# Changing a minibinder against Chromobox homolog 1

The target is Chromobox homolog 1 from Paramuricea clavata.

Target sequence: MNPANGQEVDQVSGFERGLEAEKILGATEVDNEIHFLVKWKGSDDADLVLAKECNTKCPQTVIKFYEDRVTWIQKNEDDGDKDEE

Starting minibinder: SSAIAEFLELAAEIVREMRSTDPSQAEKVAGRILKKLREFAKKVKDASPEEKEQVIEDMERFFAALARRMPFKDEEAREEFREQMREIIEELR

Every structure and binding outcome here comes from computation rather than experiment.

## D22R

Is complex formation with the target favored or disfavored by D22R?

Prediction: Disfavored.

In the starting design, our first reference, the binder's D22 sits in the loop after helix 1 and only grazes target W72. Arginine reverses the charge and lengthens the side chain, and the mutant cannot be placed reliably on the target. So faint an original contact does not explain the setback. The reference stays.

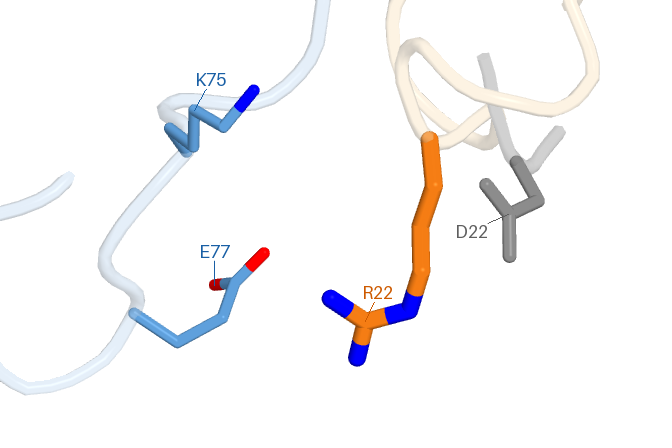
D22R near target K75 and E77, with the old side chain in gray, the new one in orange and target residues in blue. Here and below, any dashes link polar atoms that lie close in one sampled model; the description keeps to bonds found in a majority of the models.

## T21S

How would T21S change the interaction with the target?

Prediction: It likely wouldn't change it.

The binder's T21, in the same loop, makes a backbone hydrogen bond with target W72. Serine keeps the hydroxyl, drops a methyl group and only brushes W72. That hydrogen bond seems dispensable here. We keep T21.

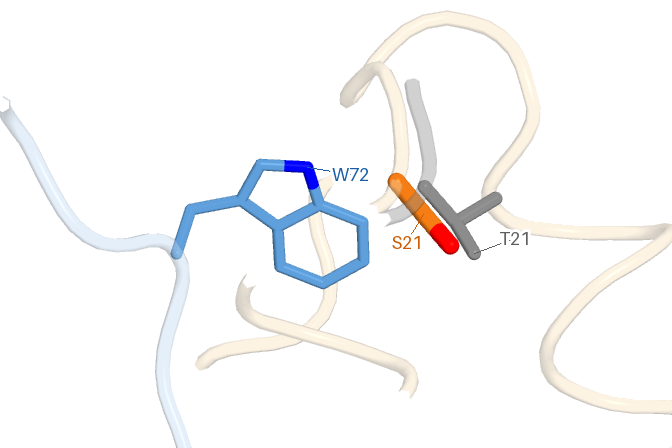
T21S beside target W72.

## Q54R and F62Y

Do Q54R and F62Y impair binding to the target?

Prediction: Yes, binding is severely impaired.

Both are on the binder's helix 3. Q54 hardly reaches target Q60, while F62 rests against target Y66, E67 and V70. The mutant has no dependable binding pose. Tyrosine may push a hydroxyl into a snug, largely nonpolar spot, but the new arginine could also be responsible. Neither change is kept.

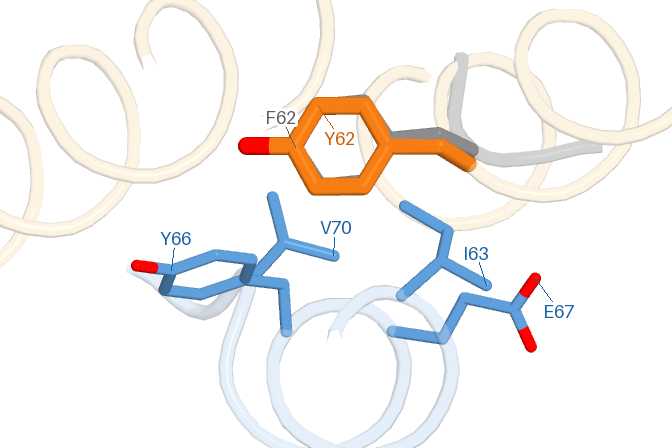
F62Y with target I63, Y66, E67 and V70.

## D22R and D58L

Does pairing D22R with D58L compromise binding?

Prediction: It doesn't; it strengthens it.

On binder helix 3, D58 hydrogen-bonds to target Q60 and touches I63. Leucine gives up that bond and lies against target P59, Q60 and I63, while binder R22 only skims target W72 and D79. Since D22R alone fares worse, the gain points to D58L: proline and isoleucine probably make better neighbors for a greasy side chain than for a carboxylate.

Elsewhere, binder R19 gains a hydrogen bond to the backbone of target R69, and binder R61 and A65 pick up target I63 and E67, respectively. Binder V15 and M18 each lose some contact. This mutant becomes the reference.

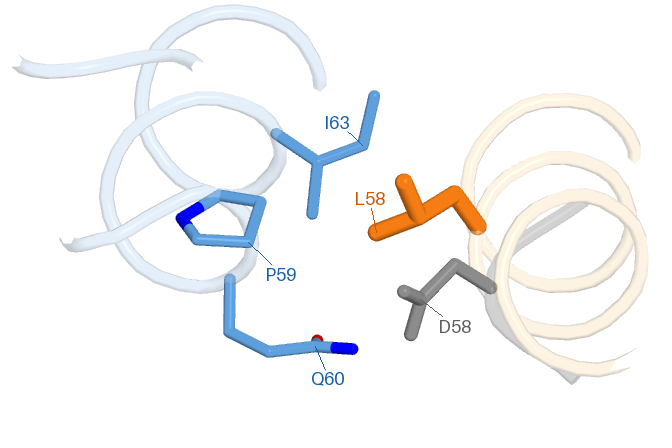
D58L with target P59, Q60 and I63.

## V15G, M18L, R61N and R69Y

Is complex formation favored or disfavored by V15G, M18L, R61N and R69Y together?

Prediction: Strongly disfavored.

On binder helix 1, V15 meets target Y66 and R69, and M18 meets target V70 and W72. On helix 3, R61 forms a salt bridge with target E67 and a hydrogen bond with Q60, while the binder's R69 bonds to the target's E67 backbone.

No convincing pose emerges for the mutant. Glycine strips away a packing side chain and asparagine cannot form a salt bridge, but the blame cannot be assigned to one change. The reference stands.

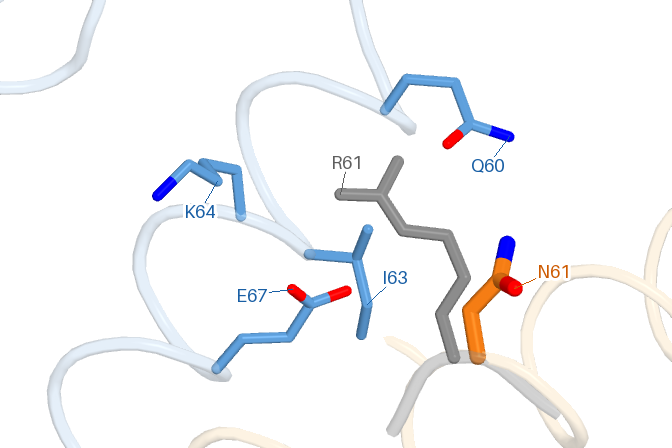
R61N with target Q60, I63, K64 and E67, with the mutant laid onto the reference pose.

## L8F

How would L8F change the interaction with the target?

Prediction: It would weaken it greatly.

L8, on binder helix 1, nestles among target N55, P59, V62 and I63. With phenylalanine, the binder's placement becomes uncertain. Both residues are hydrophobic, so shape is the likely issue: a broad, rigid ring may not fit where a branched leucine does. L8 stays.

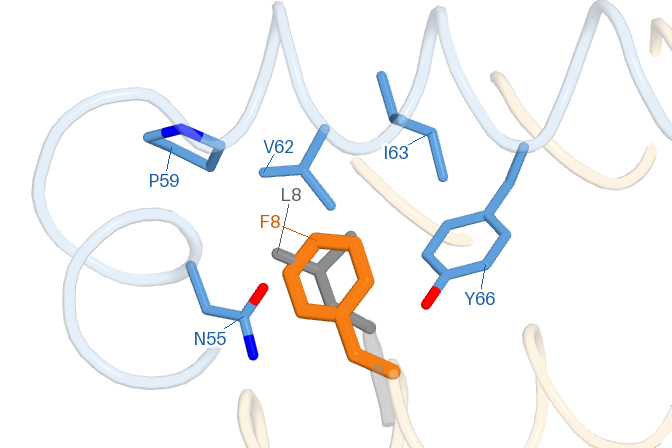
L8F among target N55, P59, V62, I63 and Y66.

## I4F, L58R, A65W and L66M

Do I4F, L58R, A65W and L66M impair binding?

Prediction: Yes, and by a wide margin.

I4, on binder helix 1, lightly touches target N55 and P59. On helix 3, L58 covers target P59, Q60 and I63, A65 meets target E67, and L66 meets target V70. The mutant yields no trustworthy pose. Arginine returns a charge to a patch that seems to prefer leucine, and the new aromatic rings may crowd the interface, though none of these effects is tested alone. All four changes are dropped.

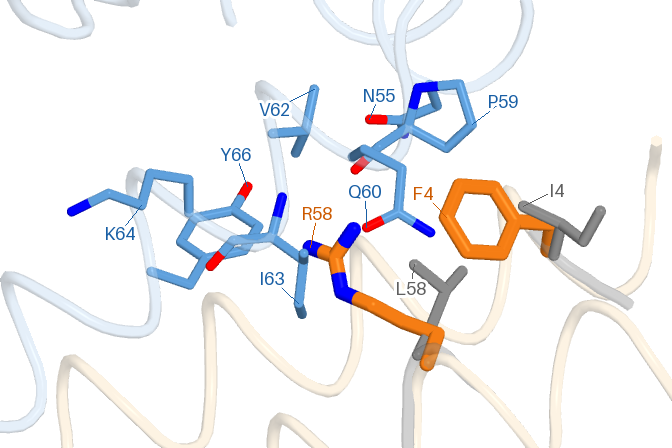
L58R and I4F facing the target from N55 to Y66, with the mutant laid onto the reference pose.

## M18I

Does M18I compromise binding?

Prediction: It doesn't; binding gets stronger.

At the end of binder helix 1, M18 touches target V70 and W72, whereas isoleucine keeps only W72. Nearby, binder R19 gains a hydrogen bond to target T71, and V29 on binder helix 2 reaches target W72. The shorter side chain may let its neighbors settle closer to the target. M18I joins the reference.

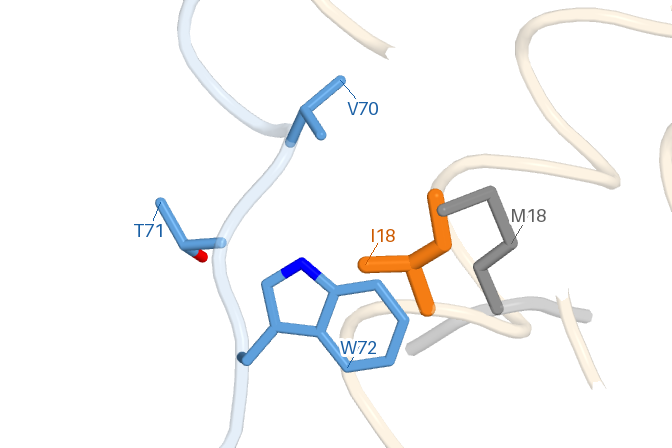
M18I with target V70, T71 and W72.

## A5D, V15Y, F62L and P71Y

Is complex formation favored or disfavored by A5D, V15Y, F62L and P71Y?

Prediction: Disfavored.

In the reference, binder A5 grazes target N55, V15 meets target Y66 and R69, F62 meets target I63 and Y66, and the loop residue P71 meets target W72.

The mutant docks differently. Its Y15 touches target L48 and hydrogen-bonds to the backbone of A46, its Y71 lies on target V9, and its D5 and L62 make no lasting contact. The bulky tyrosines may not fit the original site, although the other changes could contribute. The reference is retained.

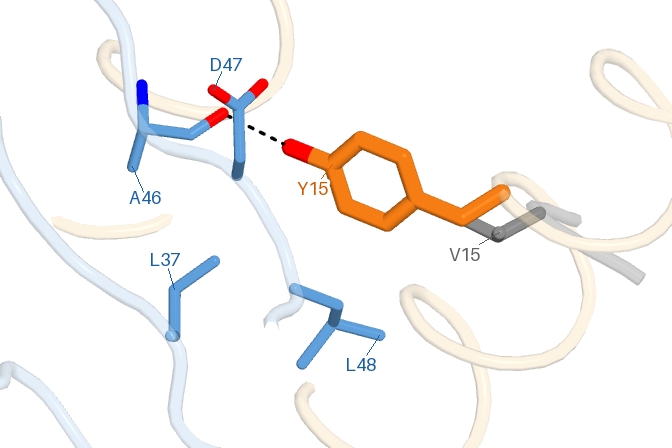
V15Y with target L37, A46, D47 and L48, with the old binder laid onto the new pose.

## I18S and R22H

How would I18S and R22H change the interaction?

Prediction: They likely wouldn't change it.

Like isoleucine, serine at binder position 18 touches target W72, and it adds a hydrogen bond to the target's T71 backbone. Binder H22 stays peripheral, as R22 is. Binder R19 and L66 lose their packing against target R69 and V70, respectively, so gains and losses may cancel. Position 18 apparently need not be hydrophobic. Neither change is adopted.

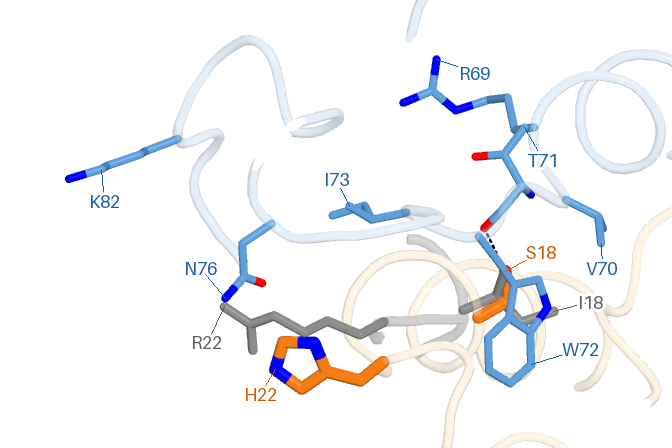
I18S and R22H with target R69 through I73, N76 and K82.

## R22K and A26V

Do R22K and A26V impair binding?

Prediction: No; binding is left intact.

Lysine keeps the positive charge at binder position 22 and the same glancing contact with target W72 and I73. On binder helix 2, valine rests against target W72, which alanine scarcely reaches. The added nonpolar contact brings no clear benefit in this pairing, and the reference stays.

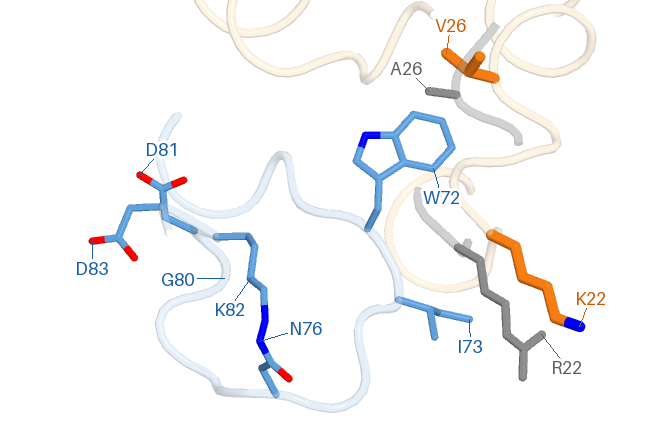
R22K and A26V with target W72, I73, N76 and G80 through D83.

## S20P and E57Q

Do S20P and E57Q compromise binding?

Prediction: Yes, binding is badly compromised.

Before and after, binder position 20 just brushes target I73, and position 57 on helix 3 just brushes target Q60. The losses appear at binder R19, which gives up its packing on target R69 and its hydrogen bonds to the R69 backbone and T71. Proline restricts the backbone and lacks an amide hydrogen, so it may distort the end of helix 1, though E57Q cannot be ruled out. Both are discarded.

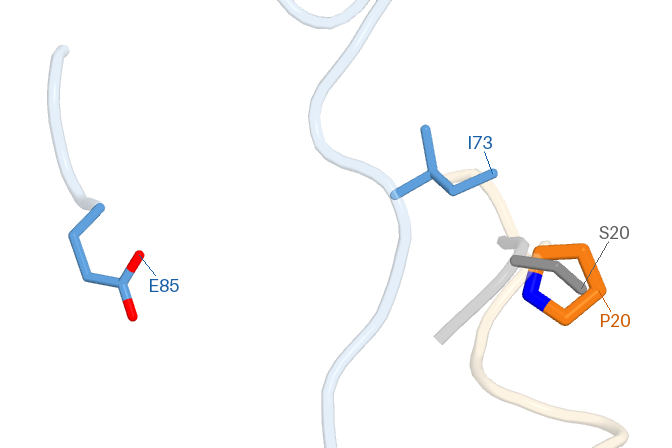
S20P with target I73 and E85.

## G31K and A67G

Is complex formation favored or disfavored by G31K and A67G?

Prediction: Favored.

Neither binder position, 31 on helix 2 or 67 on helix 3, holds a consistent contact with the target before or after. Binder V29 even loses touch with target W72. The contacts do not explain the gain, which might come from the binder's own fold. Both changes enter the reference.

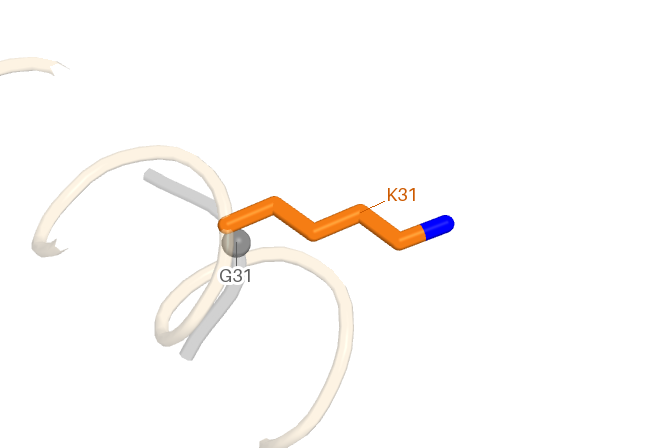
G31K, with no target residue close enough to be drawn.

## E9K, R19Y, S20D and A65I

How would E9K, R19Y, S20D and A65I change the interaction?

Prediction: They would weaken it sharply.

Binder R19 hydrogen-bonds to target T71 and the R69 backbone, despite lying near R69's like charge. Tyrosine loses those bonds and leans on target I73 instead. Binder positions 9 and 20, also on helix 1, lose their faint contacts with target N55 and I73, and the binder's R69 loses a bond to the target's D68 backbone.

Binder I65 adds contact with target V70, and binder R22 gains a salt bridge to target E77, but these evidently do not compensate. Losing the R19 bonds is a plausible cause, though it is not isolated. The reference holds.

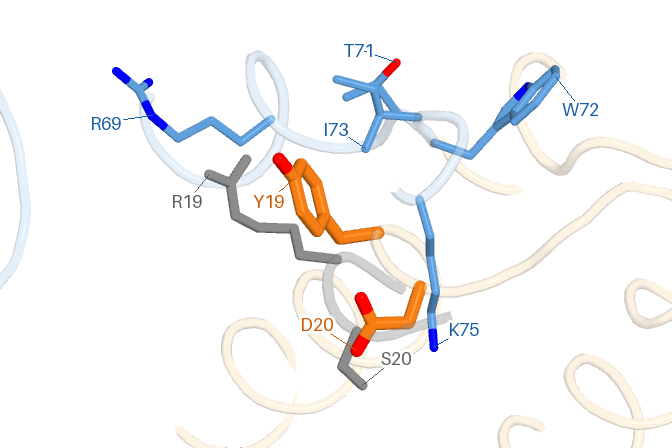
R19Y and S20D with target R69, T71, W72, I73 and K75.

## A12M, A65V, R69K and P71A

Do A12M, A65V, R69K and P71A impair binding?

Prediction: No, they improve it.

Binder M12 on helix 1 keeps alanine's contact with target Y66, and V65 reaches target V70 as well as E67. Binder K69 still touches target V70 and bonds to the E67 backbone, but trades arginine's bonds to the D68 and V70 backbone for a backbone hydrogen bond with W72. Binder A71 stays against target W72, as proline does.

Binder I18 also gains target V70, and A26 and V29 close in on target W72, while binder F62 leaves target Y66. Fuller nonpolar cover of V70 and W72 may explain the result, with no single change earning the credit. This is the new reference.

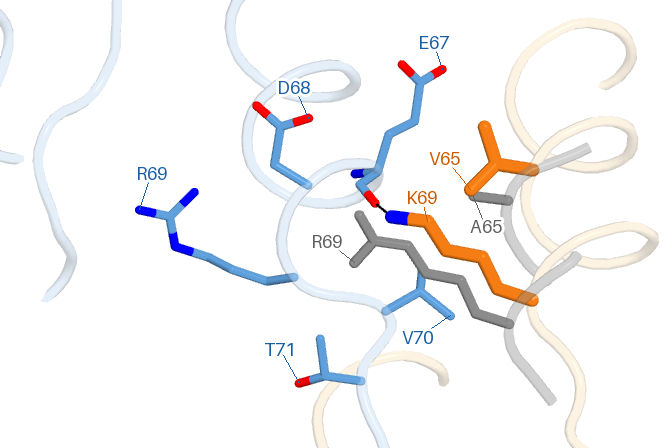
R69K and A65V with target E67 through T71.

## A5V, R16G, R22E and F62L

Do A5V, R16G, R22E and F62L compromise binding?

Prediction: No, binding is intact.

On binder helix 1, V5 makes fuller contact with target N55, and G16 loses arginine's slight touch on target I34. Binder E22 rests on target I73 just as arginine does, suggesting that charge matters little there in this design. Binder L62 has less contact with target I63 than phenylalanine has. Binder V15 gains target V70, while K69 loses its bond to the target's E67 backbone. These shifts seem to balance, and the reference stays.

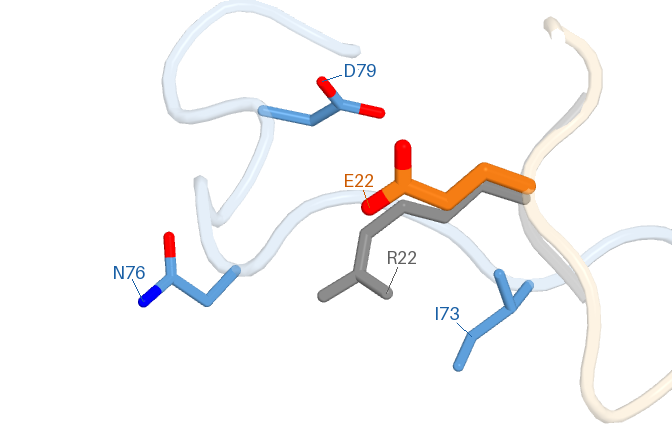
R22E with target I73, N76 and D79.

## S20G and T21S

Is complex formation favored or disfavored by S20G and T21S?

Prediction: Neither; formation is essentially unaffected.

Binder position 20 still only skims target I73. Like T21, binder S21 touches target W72 and forms a backbone-to-backbone hydrogen bond with I73, which needs no particular side chain. Binder R19 now sits near the like charge of target R69, with no evident net cost. The reference is unchanged.

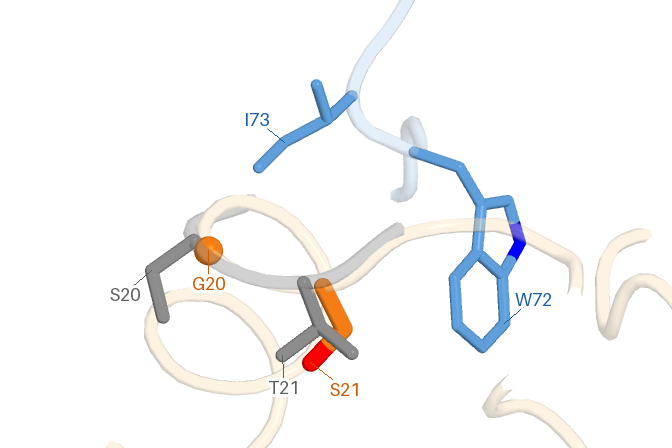
T21S and S20G with target W72 and I73.

## What this target wants from a binder

The best design carries A12M, M18I, D22R, G31K, D58L, A65V, R69K, A67G and P71A. It is predicted to bind far better than the start, with a confidently modeled interface.

Final sequence: SSAIAEFLELAMEIVREIRSTRPSQAEKVAKRILKKLREFAKKVKDASPEEKEQVIELMERFFAVLGRKMAFKDEEAREEFREQMREIIEELR

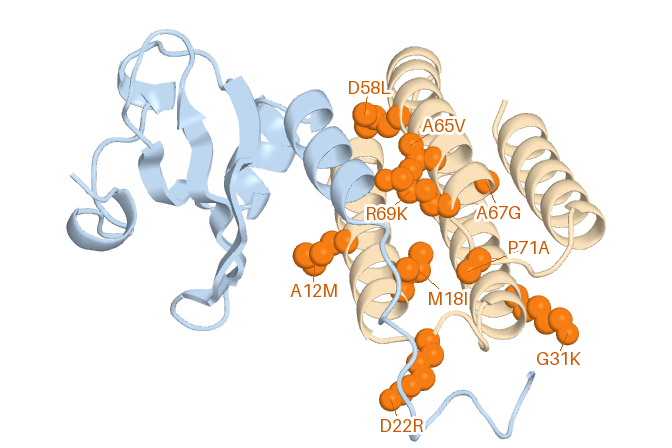
The final complex, with the target in pale blue, the binder in pale orange and the side chains that differ from the start as orange spheres.

The predictions favor aliphatic side chains against the target's helical patch of P59, V62 and I63, especially leucine at binder positions 8 and 58. Binder I4 and F62 flank this patch, while A11, M12 and V15 cover target Y66.

The target's V70 and W72 form a second nonpolar focus. The best design meets V70 with binder I18, V65 and L66, and surrounds W72 with I18, P23, A26, V29, M70 and A71, mostly small or medium nonpolar residues.

Long, positively charged side chains supply the polar links. Binder R61 pairs with target E67, K69 bonds to the target backbone, and R19 bonds to target T71 and the R69 backbone. Binder position 21 accepts threonine or serine, and position 22 tolerates varied side chains in the later designs.

The clearest thing to avoid is phenylalanine at binder position 8. With less certainty, since they come from combined changes, the predictions also argue against a charge at 58, proline at 20, replacing R19 or R61, and large aromatic rings at 15, 65 or 71.